Design review: an antibody Fv against the Type I-C CRISPR-associated protein Cas8c/Csd1

The target is the Type I-C CRISPR-associated protein Cas8c/Csd1 from Prevotellaceae, possibly only one domain of it. In this review HC is the heavy-chain variable domain and LC the light-chain one, each numbered sequentially from its own first residue.

Target sequence: MNKKIKIMLDESNTNQGYLCGRLFAVLDRIQELAKEKSSIHERYMNAASATPASVFPTILNLSSHHMEKLEGKKNIYEKIKQEIIDKIPAAGFPAHLDLLDQGRFFIGYYHQRQDFFTKKEKENKK

Starting design: VH: DVKLVESGGGLVKLGGSLKLSCAASGFTLNFFDLSWVRQTPEKRLELVAVIDFVRNKSYYPDTVKGRFTISRDNAQNTLYLQMSSLKSEDTALYYCARGRSPESNILAYWGQGTTLTVSS VL: DVVMTQTPLSLPVSLGDQASISCRSSQSLLDDFGNTWLHWYLQKPGQSPKLLIYKVSNRASGVPDRFSGSGSGTDFTLKISRVEAEDLGVYFCSQSHKLPYTFGGGTKLEIK

Here is the predicted structure of the unmutated complex.
Amino acid sequence: MNKKIKIMLDESNTNQGYLCGRLFAVLDRIQELAKEKSSIHERYMNAASATPASVFPTILNLSSHHMEKLEGKKNIYEKIKQEIIDKIPAAGFPAHLDLLDQGRFFIGYYHQRQDFFTKKEKENKK
Amino acid sequence: DVKLVESGGGLVKLGGSLKLSCAASGFTLNFFDLSWVRQTPEKRLELVAVIDFVRNKSYYPDTVKGRFTISRDNAQNTLYLQMSSLKSEDTALYYCARGRSPESNILAYWGQGTTLTVSS
Amino acid sequence: DVVMTQTPLSLPVSLGDQASISCRSSQSLLDDFGNTWLHWYLQKPGQSPKLLIYKVSNRASGVPDRFSGSGSGTDFTLKISRVEAEDLGVYFCSQSHKLPYTFGGGTKLEIK
């Protein structure tokens, strides 16, 4: 059985909770790769899942500084970030997520995080 | 619906000052890059100012740097352009514009514009 | 500053014709992330500019599929496969790769 099937990132999903969760995973991953001591997911994840509009300005700002420290992986993560952001509605990030969409946030987070490692496998097979 | 409405244009003498406003609705300012773009009497479009929400920075081309200041009031959901030391070449129709999505530098939403005329 | 050069300045057409507008930038609009920051706007008489195409070939919301964009590097083209009366106005290309964002001089699409 191929474990890639169990990590089913839904790149076409436009649910706001799912998208915010995916975006959060990208920003957290960029911080990890920049070798920062503080952790975006430890500090911001619960608030981002409940009130994305209040959190994402801050973590996007932090991520722009972390991105400057990345070398050969920079293009991959910026491209994923832009693809997610392009699906955000014209009104922007939601002020609040209801409980169902908070659950979708965490699903989007873990789907995107798992995909970071399977994407590396896909690229190696090319 | 995303909407931008500029106001505050008028007739100003050389060397004068004027403050333009852009009232925003359907979104909150602090998620998006916001710009002022002017259209000259010759119909050329020129960027005048950008405020980058993520980096908390403003940009001005050399033609207006030191004379123009972009700012925003998130509580009133209003963008401003403070202009001073006005010159005849500043005569234009001034638009405010918003990026297509958060962080976007693709100007997708434009107001109707407000006219500044600088006279001697 | 990145200079944007549009041709032609005026493009008279008959309704139903194909129209093609060229835009050239003074430097590559390709960023380090693989995005090309070339956009097209339509300004109808008495209106503000409206985004038609972003990042070379992506149609903005509500833009009919008779509009298509292509190009790479420094050379770009907007095509309208079958011109309709609502397509008349001035077309601008624009780059947002480098500050200041810059615009082409415009191409006026008009009926013969």

Both the structures and the verdicts on binding below were computed from models of the interface; nothing was measured.

1. The first step made the mutation HC V54L in CDR-H2 of the starting design. Predicted affinity fell sharply, and the starting design remained the best design so far. V54 had packed against target N61 and made a hydrogen bond to it through its own backbone. With L54 the model no longer settled on a definite way of docking, so neither contact could be relied on. Leucine is just as greasy as valine but longer and branched further out, and that difference in shape may not suit this close contact.

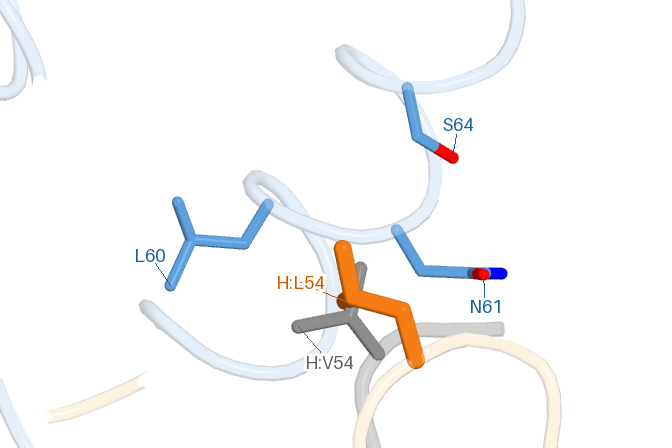
Close-up of HC V54L beside target L60, N61 and S64, with the old side chain in gray, the new one in orange and the target in blue. The close-ups each come from a single predicted structure, whose polar contacts are dashed; a bond that most other predictions lack is treated as absent in the text.

2. Two mutations went into the starting design together: HC F27L in CDR-H1 and HC V54I in CDR-H2. The pair was predicted to weaken binding severely and was not carried forward. F27 had packed on target A91, while V54 had held N61 by packing and by its backbone hydrogen bond. In the double mutant neither residue had a trustworthy position against the target. F27L gives up an aromatic ring and V54I adds a little bulk, but this step alone cannot say which of them did the damage.

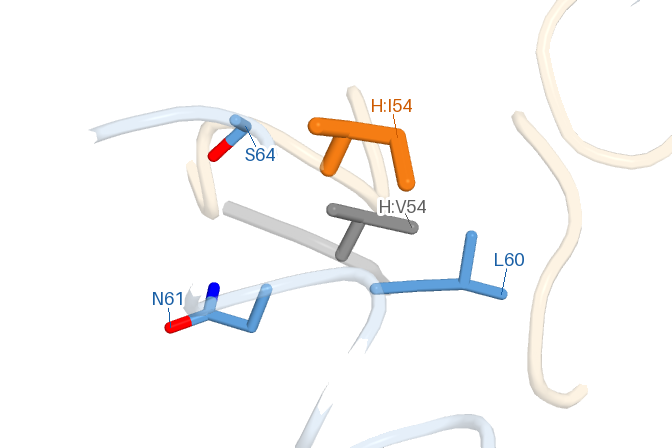
Close-up of HC V54I beside target L60, N61 and S64.

3. This step paired HC F27W in CDR-H1 with HC N56D in CDR-H2. Again predicted affinity dropped steeply, and the starting design was kept. F27 had packed on target A91, whereas N56 had made no lasting contact with the target. Once both were changed, the model could not place the antibody with any certainty. Tryptophan keeps the aromatic character but is larger than phenylalanine, which may be too much beside a small alanine. N56D also added a negative charge, so the blame cannot be assigned.

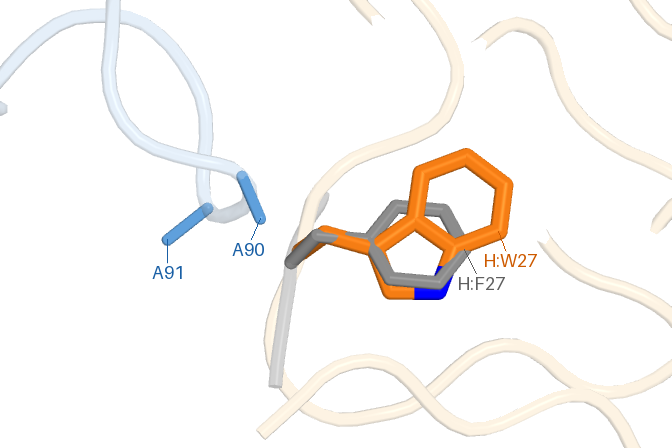
Close-up of HC F27W beside target A90 and A91.

4. LC F33L, in CDR-L1, was the only mutation here. It was predicted to strengthen binding, and the mutated design became the best design so far. F33 had packed on target K74, N75 and E78. L33 kept N75 and E78 but let go of K74, and nearby LC N35 gained a hydrogen bond to target Q82. The smaller, non-aromatic side chain may leave more room for polar contacts among these polar helix residues, so that one good hydrogen bond outweighs some lost packing.

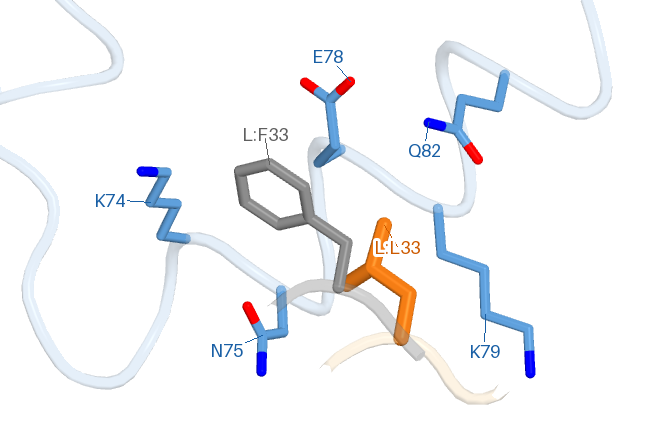
Close-up of LC F33L beside target K74, N75, E78, K79 and Q82.

5. HC V54I was then made by itself, now on the design carrying LC L33. Predicted affinity was essentially unchanged, so the mutation was not adopted. V54 had packed on target L60 and N61, with its backbone hydrogen-bonded to N61. I54 still packed on L60 and kept the backbone bond, but its packing on N61 was gone. Isoleucine is as large as leucine yet was tolerated, so shape rather than size may explain the poor showing of V54L. The result also casts more suspicion on F27L in step 2, though the light chain was different then.

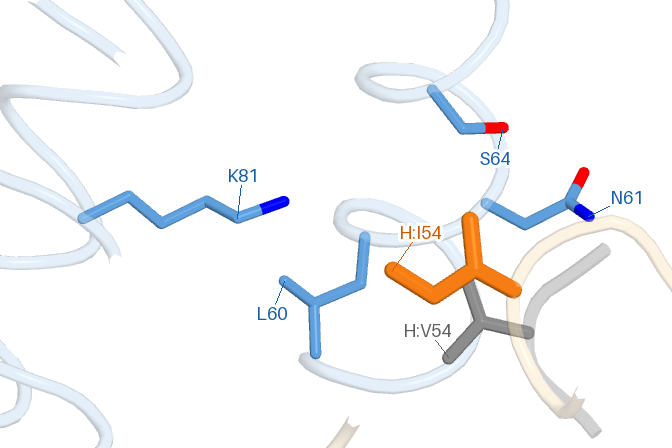
Close-up of HC V54I beside target L60, N61, S64 and K81.

6. HC R55D, also in CDR-H2, replaced a positive side chain with a shorter, negative one. The modelled binding became far weaker, and the best design so far stood. R55 had only grazed target N61 and S64, yet with D55 the predicted docking lost its definition. Such slight contacts do not account for so large a fall. The reversal of charge is the obvious suspect, but the model does not show how it acts.

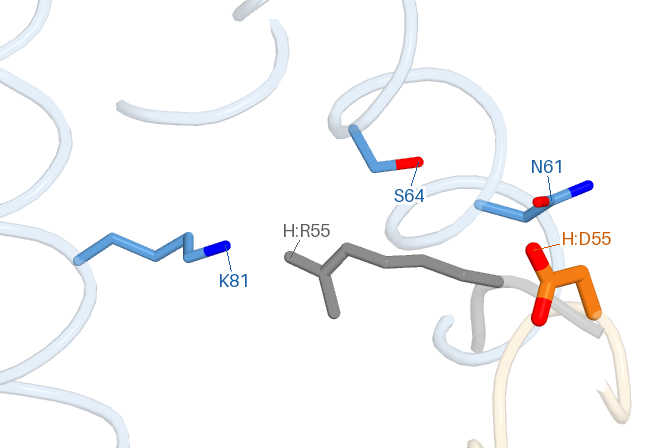
Close-up of HC R55D beside target N61, S64 and K81.

7. In CDR-H3, HC R100L exchanged a charged side chain for a greasy one. Predicted affinity collapsed, and the mutation was dropped. R100 had formed a salt bridge with target D86. Leucine has no charge to offer in return, and the model found no dependable arrangement for L100. The likely reason is simple: an acidic residue at the interface lost its positively charged partner.

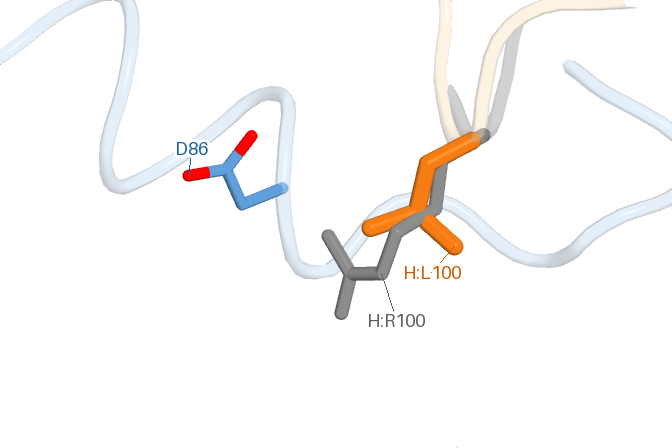
Close-up of HC R100L beside target D86.

8. Here HC R98T, in CDR-H3, was combined with LC L33F, which restored the phenylalanine of the starting design. Together they were predicted to weaken binding drastically, and the best design so far was retained. The side chain of R98 had been hydrogen-bonded to the backbone of target A90, and L33 had packed on N75 and E78. Neither replacement could be placed reliably. Because L33F alone would simply give back the starting design, which did dock in a defined way, most of the loss points to R98T. Threonine is shorter and uncharged, and may not replace what arginine offered A90.

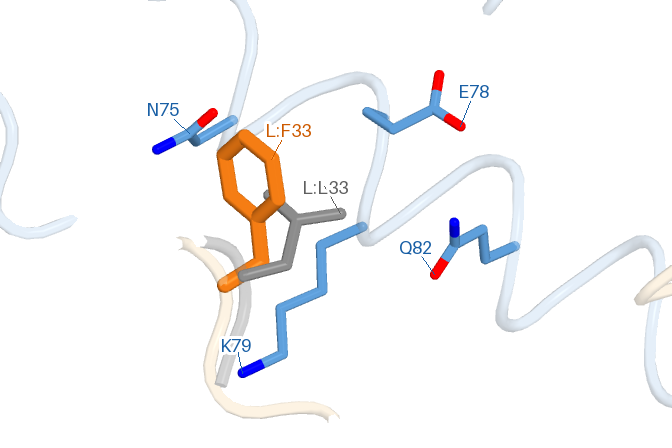
Close-up of LC L33F, laid onto the earlier design's pose, beside target N75, E78, K79 and Q82.

9. Two heavy-chain phenylalanines were replaced at once, by HC F31Q in CDR-H1 and HC F53V in CDR-H2. Predicted affinity rose, and the double mutant became the best design so far. F31 had packed on target A53, P57 and F93, and F53 on P57. Q31 instead packed on G92 and F93, and its side chain made a hydrogen bond to the backbone of F93. V53 had no lasting contact. The new polar contact may repay the lost greasy packing, but the two mutations were never separated, so neither can claim the gain.

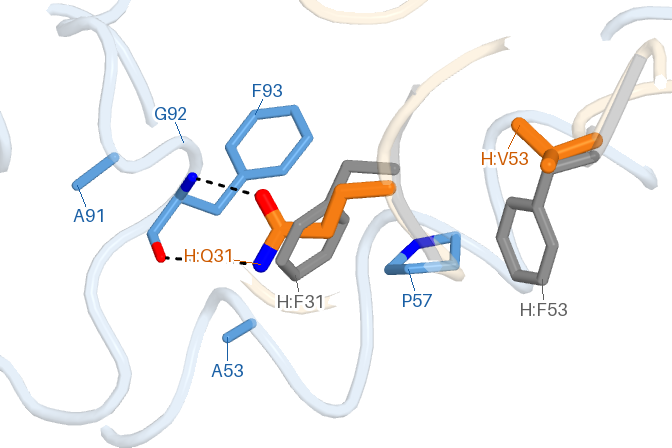
Close-up of HC F31Q and F53V beside target A53, P57, A91, G92 and F93.

10. HC D52E and HC V54I, both in CDR-H2, were tried together. The pair left predicted affinity about where it was, and neither was kept. Residue 52 made no steady contact with the target as aspartate or as glutamate, which keeps the charge and adds length. V54 had packed on target L60, with its backbone bonded to N61. I54 kept both contacts and also packed on P57 and N61. That extra packing brought no visible predicted benefit, which suggests that more greasy contact is not what this spot lacks.

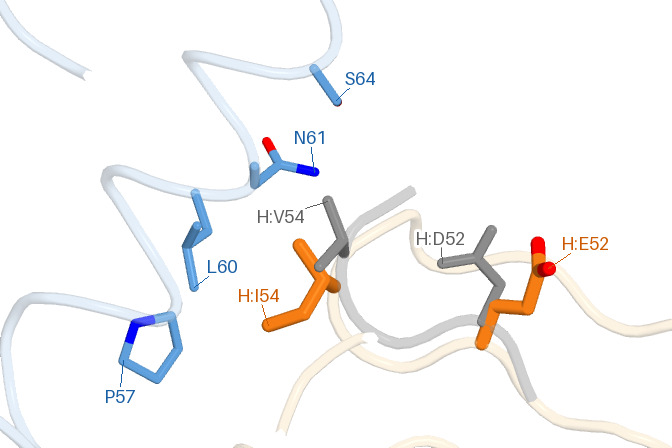
Close-up of HC V54I and D52E beside target P57, L60, N61 and S64.

11. HC R55D came up again, this time on the design carrying Q31 and V53. Once more the mutation was predicted to weaken binding greatly, and it was rejected. R55 had packed on target S64; D55 merely brushed N61. Elsewhere, HC V54 lost its packing on L60, and HC E103 was no longer close to the like-charged E78. Relief from that repulsion clearly did not make up for the rest. A negative charge here seems to disturb the neighbouring part of CDR-H2, although the lost contacts still look small for such a fall.

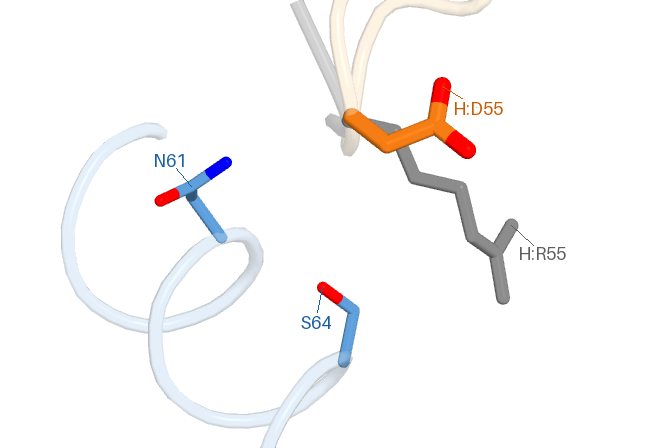
Close-up of HC R55D beside target N61 and S64.

12. LC K55A, in CDR-L2, cut a long positive side chain back to a methyl group. Predicted affinity fell, plainly though not catastrophically, and K55 stayed. In the starting design K55 had formed a salt bridge with target D86, but in the best design so far it had no steady contact, and A55 had none either. The contacts therefore do not explain the loss directly. A positive charge in the neighbourhood of D86 may still help without a fixed partner.

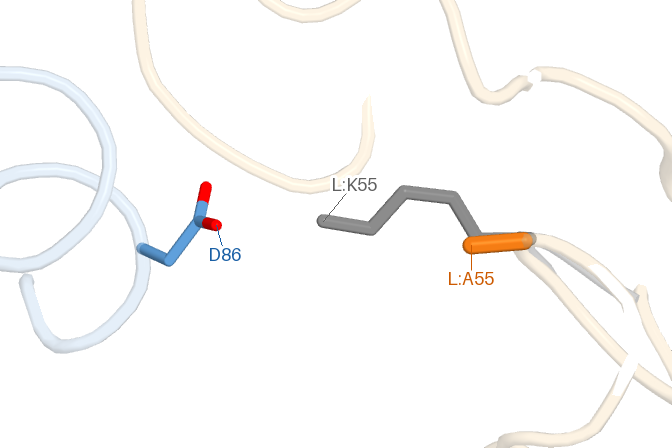
Close-up of LC K55A beside target D86.

13. Next came LC D32M in CDR-L1, a negative side chain traded for a larger, greasy one. This was predicted to weaken binding severely, and the best design so far did not change. D32 had lightly touched target N75, to which its backbone had been hydrogen-bonded in the starting design. M32 left the model without a clear docked arrangement. A greasy side chain is probably a poor match for polar N75, though so light a contact cannot explain the whole effect.

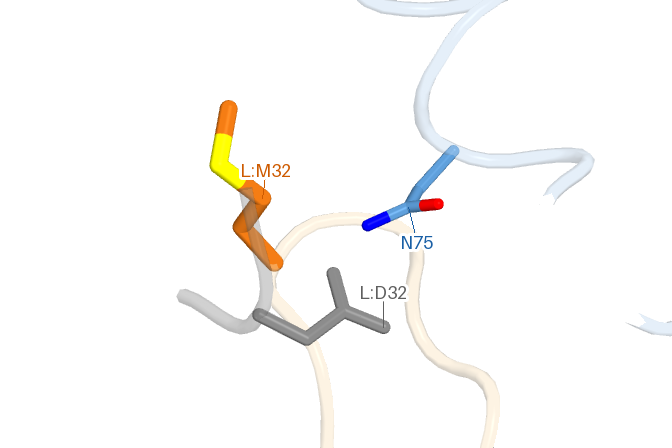
Close-up of LC D32M beside target N75.

14. HC D33N, in CDR-H1, removed a negative charge while barely changing the side chain's size. Predicted affinity improved, and the mutant became the best design so far. Neither D33 nor N33 made a steady contact with the target. The visible change was elsewhere: HC S101, in CDR-H3, gained a hydrogen bond to target D86. Any benefit must therefore be indirect. One less negative charge on the binder may suit a site containing acidic D86, but the model does not prove that link.

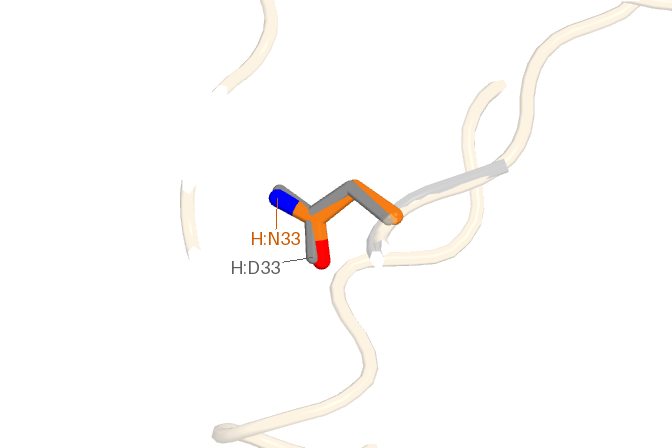
Close-up of HC D33N, with no target residue near enough to be drawn.

15. HC V54I was tested alone once more, now alongside N33. Predicted affinity stayed level, and valine was retained. V54 had packed on target L60, with its backbone hydrogen-bonded to N61. I54 preserved both and added packing on N61. Valine and isoleucine are close in shape and equally greasy, so it is reasonable that they appear interchangeable here.

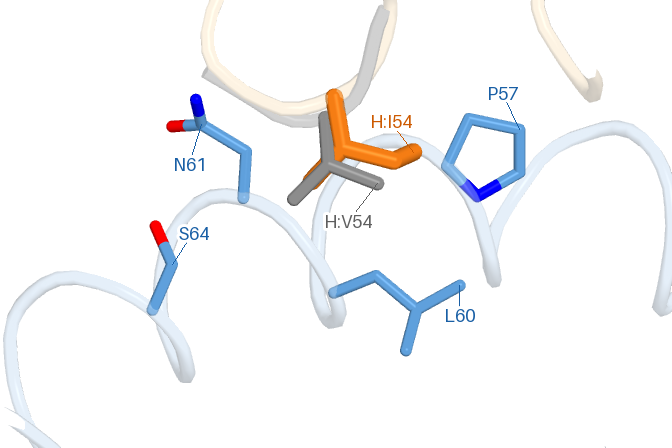
Close-up of HC V54I beside target P57, L60, N61 and S64.

16. The last step was HC S101Y in CDR-H3, a small side chain replaced by a large aromatic one. Predicted affinity fell steeply, and the mutation was discarded. S101 had packed on target I85 and hydrogen-bonded to D86. Y101 still packed on I85 but lost the bond to D86. Around it, HC P102 lost its packing on I88 and LC K55 its salt bridge with D86. Tyrosine's bulk probably pushes apart a crowded region where several residues share the same small patch.

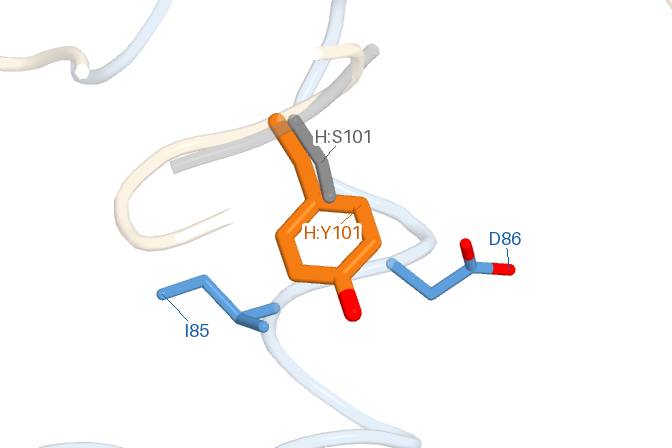
Close-up of HC S101Y beside target I85 and D86.

The best design overall was the one from step 14, which carries HC F31Q, HC D33N, HC F53V and LC F33L. Its predicted affinity is far above that of the starting design.

Final design: VH: DVKLVESGGGLVKLGGSLKLSCAASGFTLNQFNLSWVRQTPEKRLELVAVIDVVRNKSYYPDTVKGRFTISRDNAQNTLYLQMSSLKSEDTALYYCARGRSPESNILAYWGQGTTLTVSS VL: DVVMTQTPLSLPVSLGDQASISCRSSQSLLDDLGNTWLHWYLQKPGQSPKLLIYKVSNRASGVPDRFSGSGSGTDFTLKISRVEAEDLGVYFCSQSHKLPYTFGGGTKLEIK

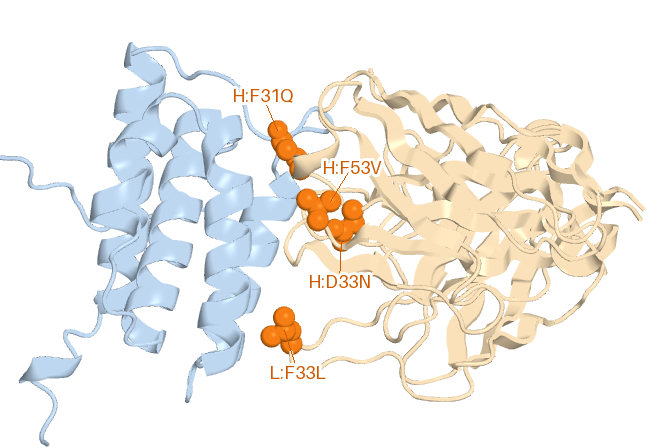
The whole final complex, with the target in pale blue, the binder in pale orange and the side chains that differ from the start shown as orange spheres.

What this target wants from a binder, as far as the predictions go, is positive charge around D86. HC R100 bridges it, and the one replacement tried there, leucine, was very costly. LC K55 bridges it as well, and cutting it to alanine did moderate harm. HC S101 adds a hydrogen bond to D86, and the predictions favor a small side chain there over a bulky aromatic. HC R98, which holds the backbone of A90, also looks worth keeping, although its only test came with a second mutation.

Near L60 and N61, HC position 54 favors a compact greasy residue: valine and isoleucine scored alike, while leucine did badly. Next to it, HC R55 should not become aspartate, which failed on two different backgrounds. At HC F27, facing A91, neither leucine nor tryptophan did well, but each came with a partner, so keeping phenylalanine is the cautious choice.

Facing N75, E78 and Q82, LC position 33 favors leucine over phenylalanine, and LC D32 is better left alone than made greasy. Near F93, glutamine at HC 31 together with valine at HC 53 is favored over two phenylalanines, with the credit unsettled between them. Asparagine at HC 33 is favored over aspartate, for reasons the contacts do not show. HC V2, F32, P102 and E103 also touch the target in the final model, but none was varied, so how much each matters remains open.